The target is the TfoX N-terminal domain-containing protein from Actinomycetes: MAYDRQLAERLREALDGQTHVREVSMFGGLSFMVNERLTVGANTNGDLLVRVDPSRVDALLGVNGAEWAEMSGRRMSKGWLVVSRSDVEPKAALRFWVDLALEHNAQDAGGKTADKPAEKTAGRARKKLT
The starting binder, a nanobody, is: EVQLVESGGGLVQPGGSLRLSCAASGVTYSFRFVGWFRQAPGKGREFVATHTITGSSSRTNYADSVKGRFTISRDNAGNSVYLQMNSLRAEDTAVYYCLFLPTSKYRGRGSYAYWGQGTQVTVSS

Predicted starting complex, target first:
């Protein structure tokens, strides 16, 4: 598979309380759109991809091993962090990152376009992006 | 300006207890996410415990290594968070930092993360 199935299921469970969740194949893995904005995902390495408020990135780098996310050797836009599968294996660690992403999603849903990371490889964006 | 002041750290023997406090001052808004992180020498800041308010409910999260020994709490009316640490072990030795994440309703001030300056906890015989 192109993504970690267990991480994807854990993300589905963590997002169970959200009403507008859509799964998309993106970044070589499975991403979750909440309110039509990319929020979290499971990449091909089984690592967590998480979108947080860009203004918080400098304070969050290194927390629980979080790093600035990259795609094909290029940094994604500010606010995209990657956390290794081992660092989010504990349920509480995953919950922390998902809650943080949902908080940003709720703030950002108030009036702005969805962020769209740059992709160097032909991503399989079969769904409309907005 | 928001300022966070941690207190309650110190030197304690294994099996002992400490209570950390973190008070936020200069705030004009509320915090939905508060928590404690720690940093041992040469390591990154790692998750210890968080208290999150979601709608009308709340959730506490604990790292597995501290579950059953540590308890996070916050006061009902103030901008303070606490960490009760029982049955302390040498592995708990670290600088402990509190984290406060303001609500988005303060858009003019951003949605920054506020860290305290840290309080040292040392568990040694």
């Amino acid at each position: 598979m192109a993504y970690d199935r267990q991480l994807a299921e854990r993300l589905r469970e963590a997002l169970d309380g959200q009403t507008h969740v859509r799964e998309v194949s993106m970044f070589g893995g499975l991403s979750f759109m909440v309110n039509e904005r990319l929020t979290v995902g499971a990449n091909t390495n089984g690592d967590l991809l998480v979108r947080v408020d860009p203004s918080r990135v400098d304070a969050l780098l290194g927390v629980n091993g979080a790093e600035w996310a990259e795609m094909s050797g290029r940094r994604m836009s500010k606010g995209w962090l990657v956390v290794s599968r081992s660092d989010v294996e504990p349920k509480a660690a995953l919950r922390f990152w998902v809650d943080l992403a949902l908080e940003h999603n709720a703030q950002d849903a108030g009036g702005k376009t969805a962020d769209k990371p740059a992709e160097k490889t032909a991503g399989r964006a079969r769904k409309k992006l907005t | 300006e928001v300022q966070l002041v941690e207190s309650g750290g110190g030197l304690v023997q294994p099996g002992g207890s400490l209570r950390l406090s973190c008070a936020a001052s200069g705030v004009t808004y509320s915090f939905r996410f508060v928590g404690w992180f720690r940093q041992a020498p040469g390591k990154g800041r790692e998750f210890v415990a968080t208290h999150t308010i979601t709608g009308s409910s709340s959730r506490t999260n604990y790292a597995d290594s501290v579950k059953g020994r540590f308890t996070i709490s916050r006061d009902n009316a103030g901008n303070s968070v606490y960490l009760q640490m029982n049955s302390l072990r040498a592995e708990d030795t670290a600088v402990y930092y509190c984290l406060f994440l303001p609500t988005s309703k303060y858009r003019g001030r951003g949605s920054y993360a506020y860290w305290g300056q840290g309080t040292q906890v040392t568990v040694s015989s």

Residues are numbered sequentially along each chain, not by an antibody scheme. Every structure and every binding outcome described here is computed; none is measured.

The modelled site on the target is mostly helical. Its greasy part centres on Phe96 and Leu100, with Ala92 and the loop residue Val63 nearby; around it lie charged and polar residues, including Arg56, Arg95, Asp99, Glu103 and Gln107. In the starting pose, the binder's framework residues Phe37, Phe47 and Trp115 cover Val63, Ala92 and Phe96. Phe33 in CDR1 lies against Asp99, Leu100 and Glu103, Arg59 in CDR2 forms a salt bridge with Asp99, and CDR3 reaches Ser55, Arg56 and Gln107. This binder is the first parent sequence.

The first variant is p.Phe33Asn/Leu101Gln/Tyr112His/Ala113Asp. In the parent sequence, Phe33 covers Asp99, Leu100 and Glu103, Leu101 and Ala113 sit against the target's Arg56, and Tyr112 rests on Ser55. In the event of these four swaps, affinity for the target will probably decrease by a wide margin. The model does not place the variant reliably, so its new contacts cannot be read. Replacing greasy Phe33 and Leu101 with polar side chains plausibly contributes, but the four effects cannot be separated. The parent sequence stays.

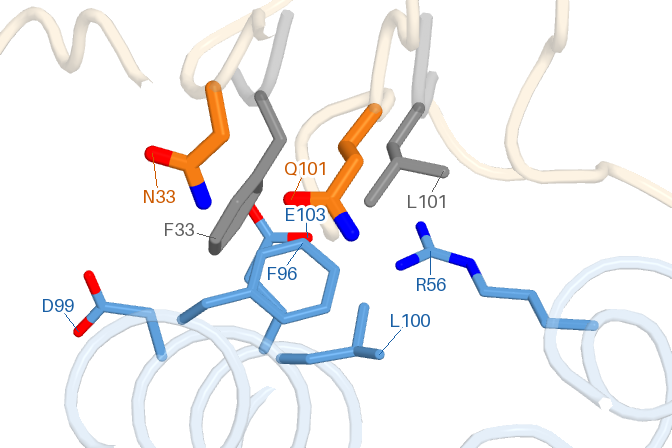
Close-up of p.Phe33Asn and p.Leu101Gln near target residues Arg56, Phe96, Asp99, Leu100 and Glu103, with old side chains gray, new ones orange and target residues blue. Each close-up shows one of several predicted models, with close polar atoms joined by dashes; only those that persist from model to model count as bonds in the text.

Next comes p.Thr103Ser, in CDR3. Thr103 has no lasting contact with the target. The p.Thr103Ser variant's predicted grip on the target is looser than before, and the parent sequence is kept. Ser103 makes only slight contact with the target's Arg56 and Glu103. The contacts do not explain the loss.

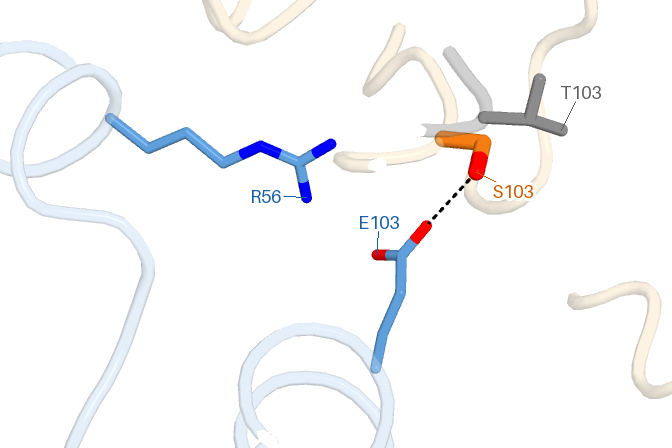
Close-up of p.Thr103Ser near target residues Arg56 and Glu103.

In CDR1, p.Arg32Tyr replaces a residue that only grazes the target's Glu103. The model suggests that p.Arg32Tyr leaves affinity for the target about where it was, so the parent sequence does not change. Tyr32 has no lasting contact, and the binder's Asn61 no longer rests on Ala92. The original touch is so slight that there is probably little to lose.

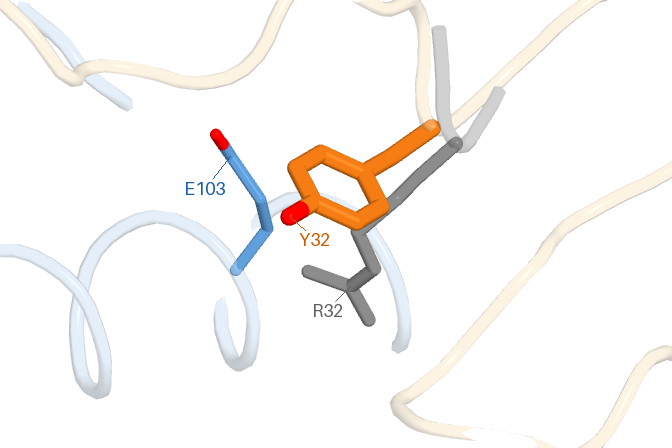
Close-up of p.Arg32Tyr near target residue Glu103.

The p.Arg32Tyr swap returns within p.Arg32Tyr/Phe33Pro/Ser104Trp/Tyr112Glu. Besides the faint touch of Arg32, the old residues supply the Phe33 contacts with Asp99, Leu100 and Glu103, a Ser104 contact with Gln107 and a Tyr112 contact with Ser55. Introduced into the binder together, these swaps give a predicted affinity that is compromised, and the parent sequence stands. No trustworthy placement emerges. Since p.Arg32Tyr alone is close to neutral, the trouble more likely lies in the other three, though nothing here tells them apart.

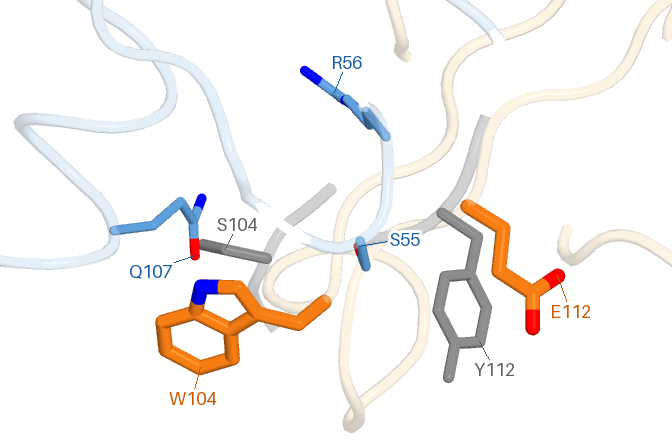
Close-up of p.Ser104Trp and p.Tyr112Glu near target residues Ser55, Arg56 and Gln107.

The next variant, p.Phe33Val/Arg59Tyr/Ser111Arg/Tyr112Arg, changes all three CDRs. Phe33 and Tyr112 have the contacts already described. Arg59 lies along Arg95, despite the like charge, and pairs with Asp99; Ser111 hydrogen-bonds to Arg56 through its backbone and also to Gln107. The predicted outcome of the four swaps is a loss of binding to the target, and the parent sequence remains. The pose is too uncertain to interpret. Two new arginines near the target's Arg56 could add repulsion, while p.Arg59Tyr removes the charge that pairs with Asp99; the shares are unknown.

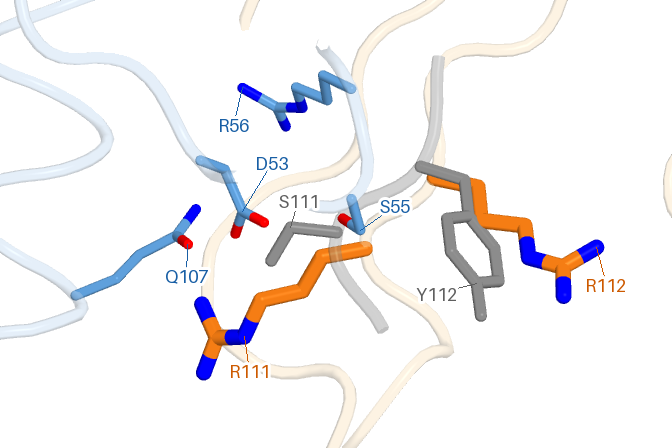
Close-up of p.Ser111Arg and p.Tyr112Arg near target residues Asp53, Ser55, Arg56 and Gln107, with the variant laid onto the parent pose.

A single swap, p.Phe33Gly, now removes the whole side chain that lies against Asp99, Leu100 and Glu103. In the event of p.Phe33Gly, affinity for the target will probably decrease, and by a lot. The parent sequence is retained. The variant has no dependable pose, but the likely reason is simple: glycine has no side chain with which to cover this surface.

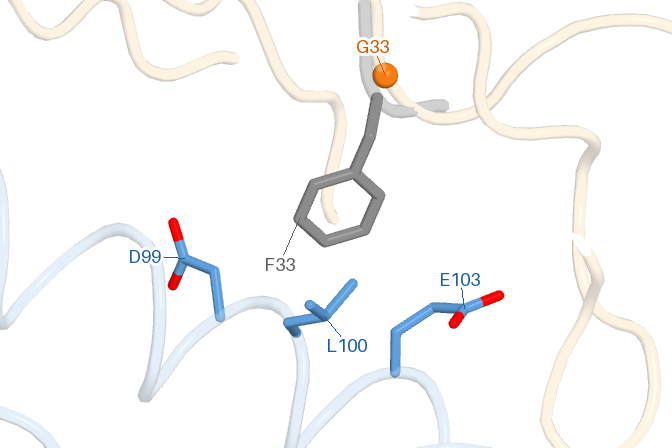
Close-up of p.Phe33Gly near target residues Asp99, Leu100 and Glu103, with the variant laid onto the parent pose.

In p.Arg32Pro/Phe33Arg/Leu101Lys/Ser111Tyr, the old residues are Arg32 with its light touch on Glu103, Phe33 on its usual patch, Leu101 against the target's Arg56, and Ser111 with its hydrogen bonds to Arg56 and Gln107. This variant's predicted grip on the target is far looser than before, so the parent sequence carries on. Again the pose cannot be trusted. Lys101 would bring positive charge towards Arg56, a plausible handicap, but one of several changes made at once.

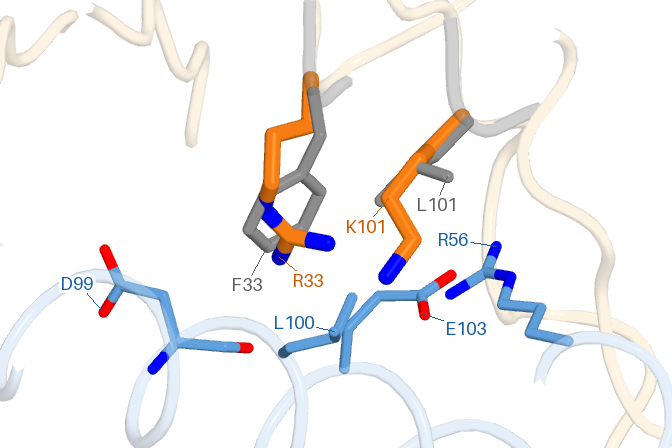
Close-up of p.Phe33Arg and p.Leu101Lys near target residues Arg56, Asp99, Leu100 and Glu103, with the variant laid onto the parent pose.

The gentlest change at position 33 is p.Phe33Tyr, which keeps the aromatic ring and adds a hydroxyl. The old Phe33 lies against Asp99, Leu100 and Glu103. The model suggests that p.Phe33Tyr leaves affinity for the target lower than before, and the parent sequence is unchanged. With no firm pose, the new contacts stay unknown; the added polarity may suit the greasy part of this patch poorly.

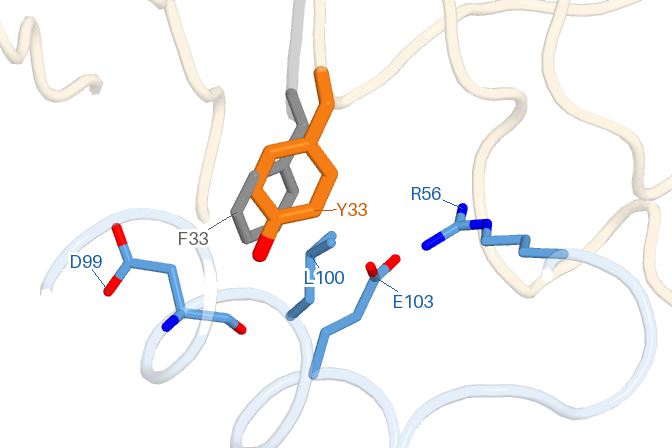
Close-up of p.Phe33Tyr near target residues Asp99, Leu100 and Glu103.

In CDR2, p.Arg59Met tests the residue that lies along Arg95 and forms the salt bridge with Asp99. Introduced into the binder, p.Arg59Met gives a predicted affinity that is compromised; the parent sequence stays in place. Met59 only skims Arg95, and Trp115 loses its packing against Ala59. Methionine is uncharged and cannot replace the salt bridge, which probably matters more than any relief from the neighbouring like charge.

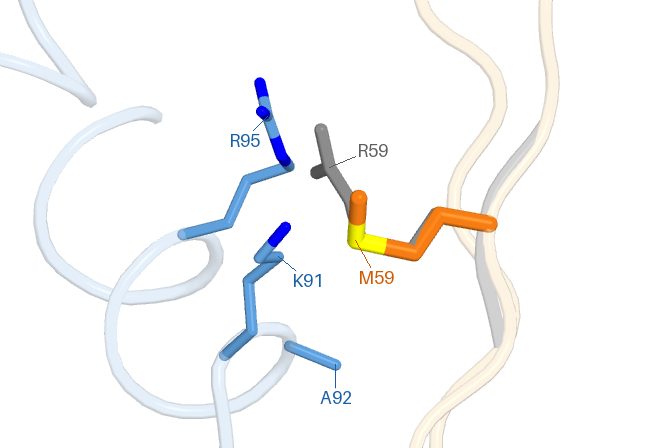
Close-up of p.Arg59Met near target residues Lys91, Ala92 and Arg95, with the old binder laid onto the new pose.

The variant p.Thr54Ile/Lys105Arg/Ser111Lys/Tyr112Gly alters two residues without lasting contacts, Thr54 and Lys105, and two with them: Ser111, hydrogen-bonded to Arg56 and Gln107, and Tyr112, resting on Ser55. The predicted outcome of the four swaps is a gain in binding to the target, and they become part of the parent sequence. Ile54, Arg105 and Lys111 show no steady contact, while Gly112 makes a backbone hydrogen bond to Arg56. The binder's Arg107 now reaches Asp53 and hydrogen-bonds to the target's Gln107, though it also nears Arg56. These new contacts may outweigh those lost, but no single swap can claim the gain.

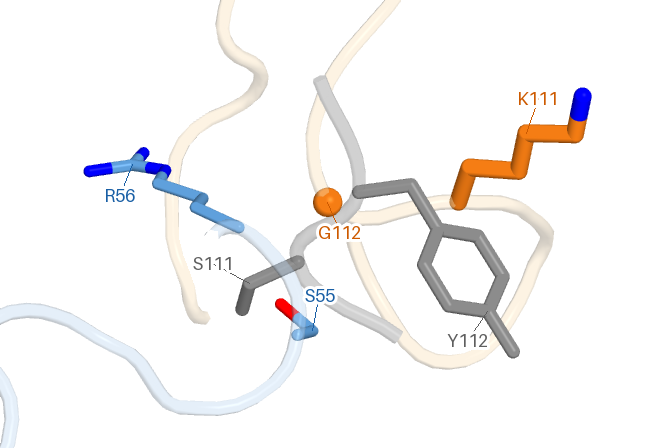
Close-up of p.Ser111Lys and p.Tyr112Gly near target residues Ser55 and Arg56, with the old binder laid onto the new pose.

Against this new parent sequence, p.Leu101Val trims the side chain resting on the target's Arg56. In the event of p.Leu101Val, affinity for the target will probably decrease, so Leu101 is kept. Val101 still rests on Arg56, and Phe47 and Leu99 gain contact with Phe96, but Phe47 loses a backbone hydrogen bond to Asn64. Valine's smaller size may leave Arg56 less well covered.

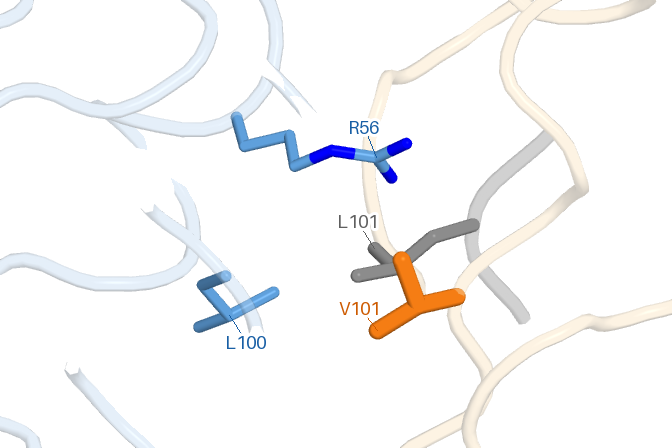
Close-up of p.Leu101Val near target residues Arg56 and Leu100.

Also in CDR3, p.Ala113Pro replaces a residue that makes only marginal contact with Arg56 and Ala59. The p.Ala113Pro variant's predicted grip on the target is tighter than before, and the swap joins the parent sequence. Pro113 sits firmly against Ala59. Phe33 and Phe47 gain contact with Phe96, and Thr52 with Glu103, while Phe33 leaves Asp99, Ser104 leaves Gln107 and Arg107 leaves Asp53. The larger nonpolar surface of proline probably suits Ala59.

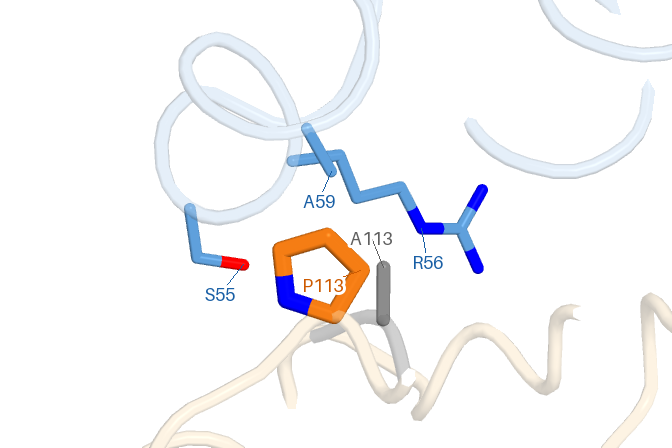
Close-up of p.Ala113Pro near target residues Ser55, Arg56 and Ala59.

The p.Thr103Ser swap is now tried again in the changed parent sequence, where Thr103 lies against Gln107. The model suggests that p.Thr103Ser leaves affinity for the target about where it was, and threonine is kept. Ser103 hydrogen-bonds to Gln107, Ser104 regains its contact there, and the binder's Arg107 pairs with Asp108, while Ser104 loses a backbone hydrogen bond to Asp53. Gains and losses may roughly cancel.

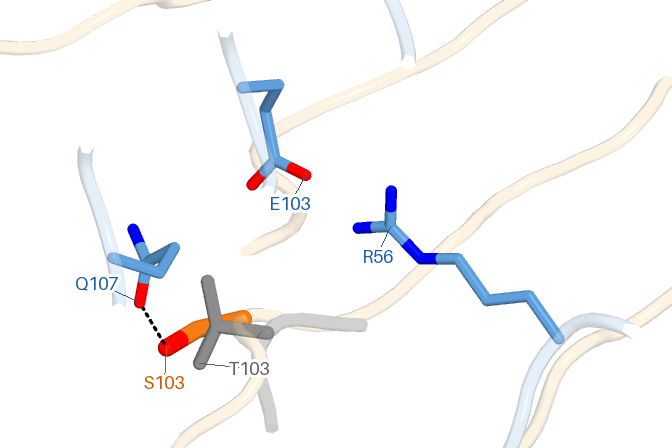
Close-up of p.Thr103Ser near target residues Arg56, Glu103 and Gln107.

Next to it, p.Pro102Arg changes a residue whose backbone hydrogen-bonds to the target's Arg56. Introduced into the binder, p.Pro102Arg gives a predicted affinity that is improved, and the swap enters the parent sequence. Arg102 keeps the same backbone hydrogen bond, and its side chain finds no target partner. The contacts do not explain the gain.

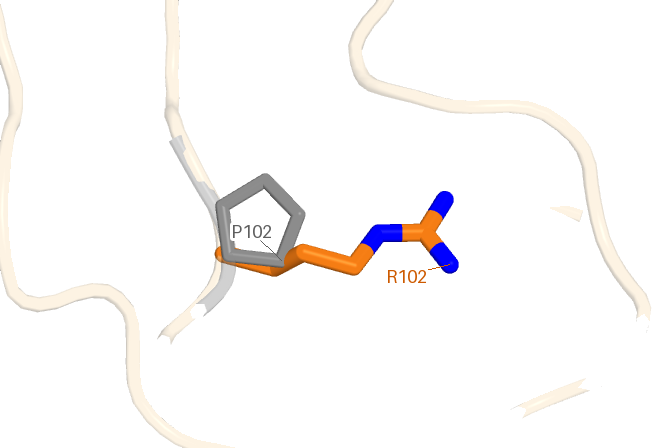
Close-up of p.Pro102Arg, with no target residue close enough to be drawn.

The variant p.Phe33Tyr/Arg102Ala/Thr103Ser/Arg107Thr starts from Phe33 on Phe96 and Leu100, Arg102 with its backbone bond to Arg56, Thr103 hydrogen-bonded to Gln107, and Arg107 without a steady contact. The predicted outcome of the four swaps is a large loss of binding to the target, and the parent sequence holds. No reliable pose is available. On earlier parents, p.Phe33Tyr alone is unfavourable and p.Thr103Ser alone ranges from unfavourable to neutral; how much the other two add is unclear.

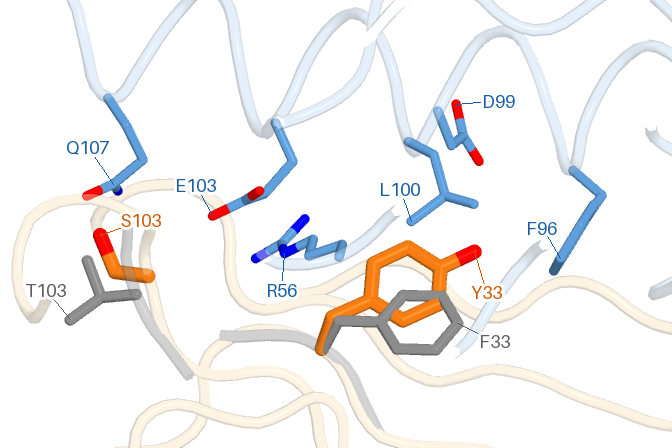
Close-up of p.Phe33Tyr and p.Thr103Ser near target residues Arg56, Phe96, Asp99, Leu100, Glu103 and Gln107, with the variant laid onto the parent pose.

The overall best design is therefore the parent sequence carrying p.Thr54Ile/Pro102Arg/Lys105Arg/Ser111Lys/Tyr112Gly/Ala113Pro, predicted to bind far better than the start: EVQLVESGGGLVQPGGSLRLSCAASGVTYSFRFVGWFRQAPGKGREFVATHTIIGSSSRTNYADSVKGRFTISRDNAGNSVYLQMNSLRAEDTAVYYCLFLRTSRYRGRGKGPYWGQGTQVTVSS

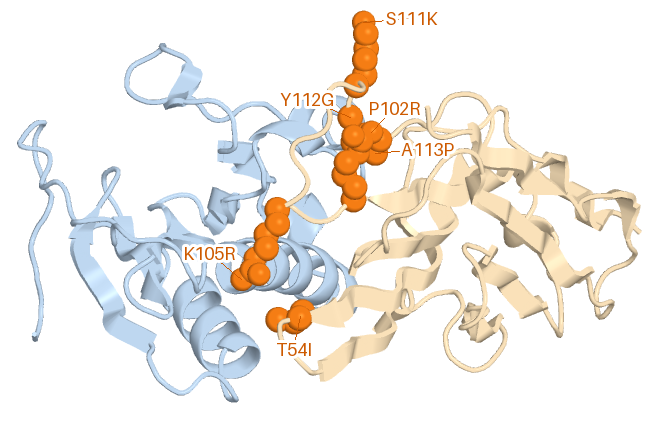
The whole final complex, with the target pale blue, the binder pale orange and the side chains that differ from the start shown as orange spheres.

For this target, the predictions favor a greasy core inside a ring of matched charges. Position 33 wants phenylalanine: glycine and even tyrosine lose on their own, and every group that replaces it loses too. Phe37, Phe47 and Trp115 frame the same core around Val63, Ala92 and Phe96, though none of them is tested. Position 59 wants a positive side chain to pair with Asp99; methionine loses alone, and tyrosine within a group. Position 101 favors leucine against Arg56, since even valine costs affinity, and the groups with glutamine or lysine there fare badly.

Elsewhere the lessons are softer. Proline beats alanine at 113, and arginine beats proline at 102 for reasons the contacts leave open. Ile54, Arg105, Lys111 and Gly112 are favored only as a set, although in the final pose Ile54 lies against Asp99, Leu102 and Glu103, and the Arg105 side chain hydrogen-bonds to the backbone of Gln107. Arg32 forms a salt bridge with Glu103 there, yet tyrosine is neutral at that position in the starting binder. Threonine at 103 is a safe choice, with serine no better. What to avoid, above all, is shrinking Phe33 or making it polar, removing the charge at 59, and changing several contact residues at once.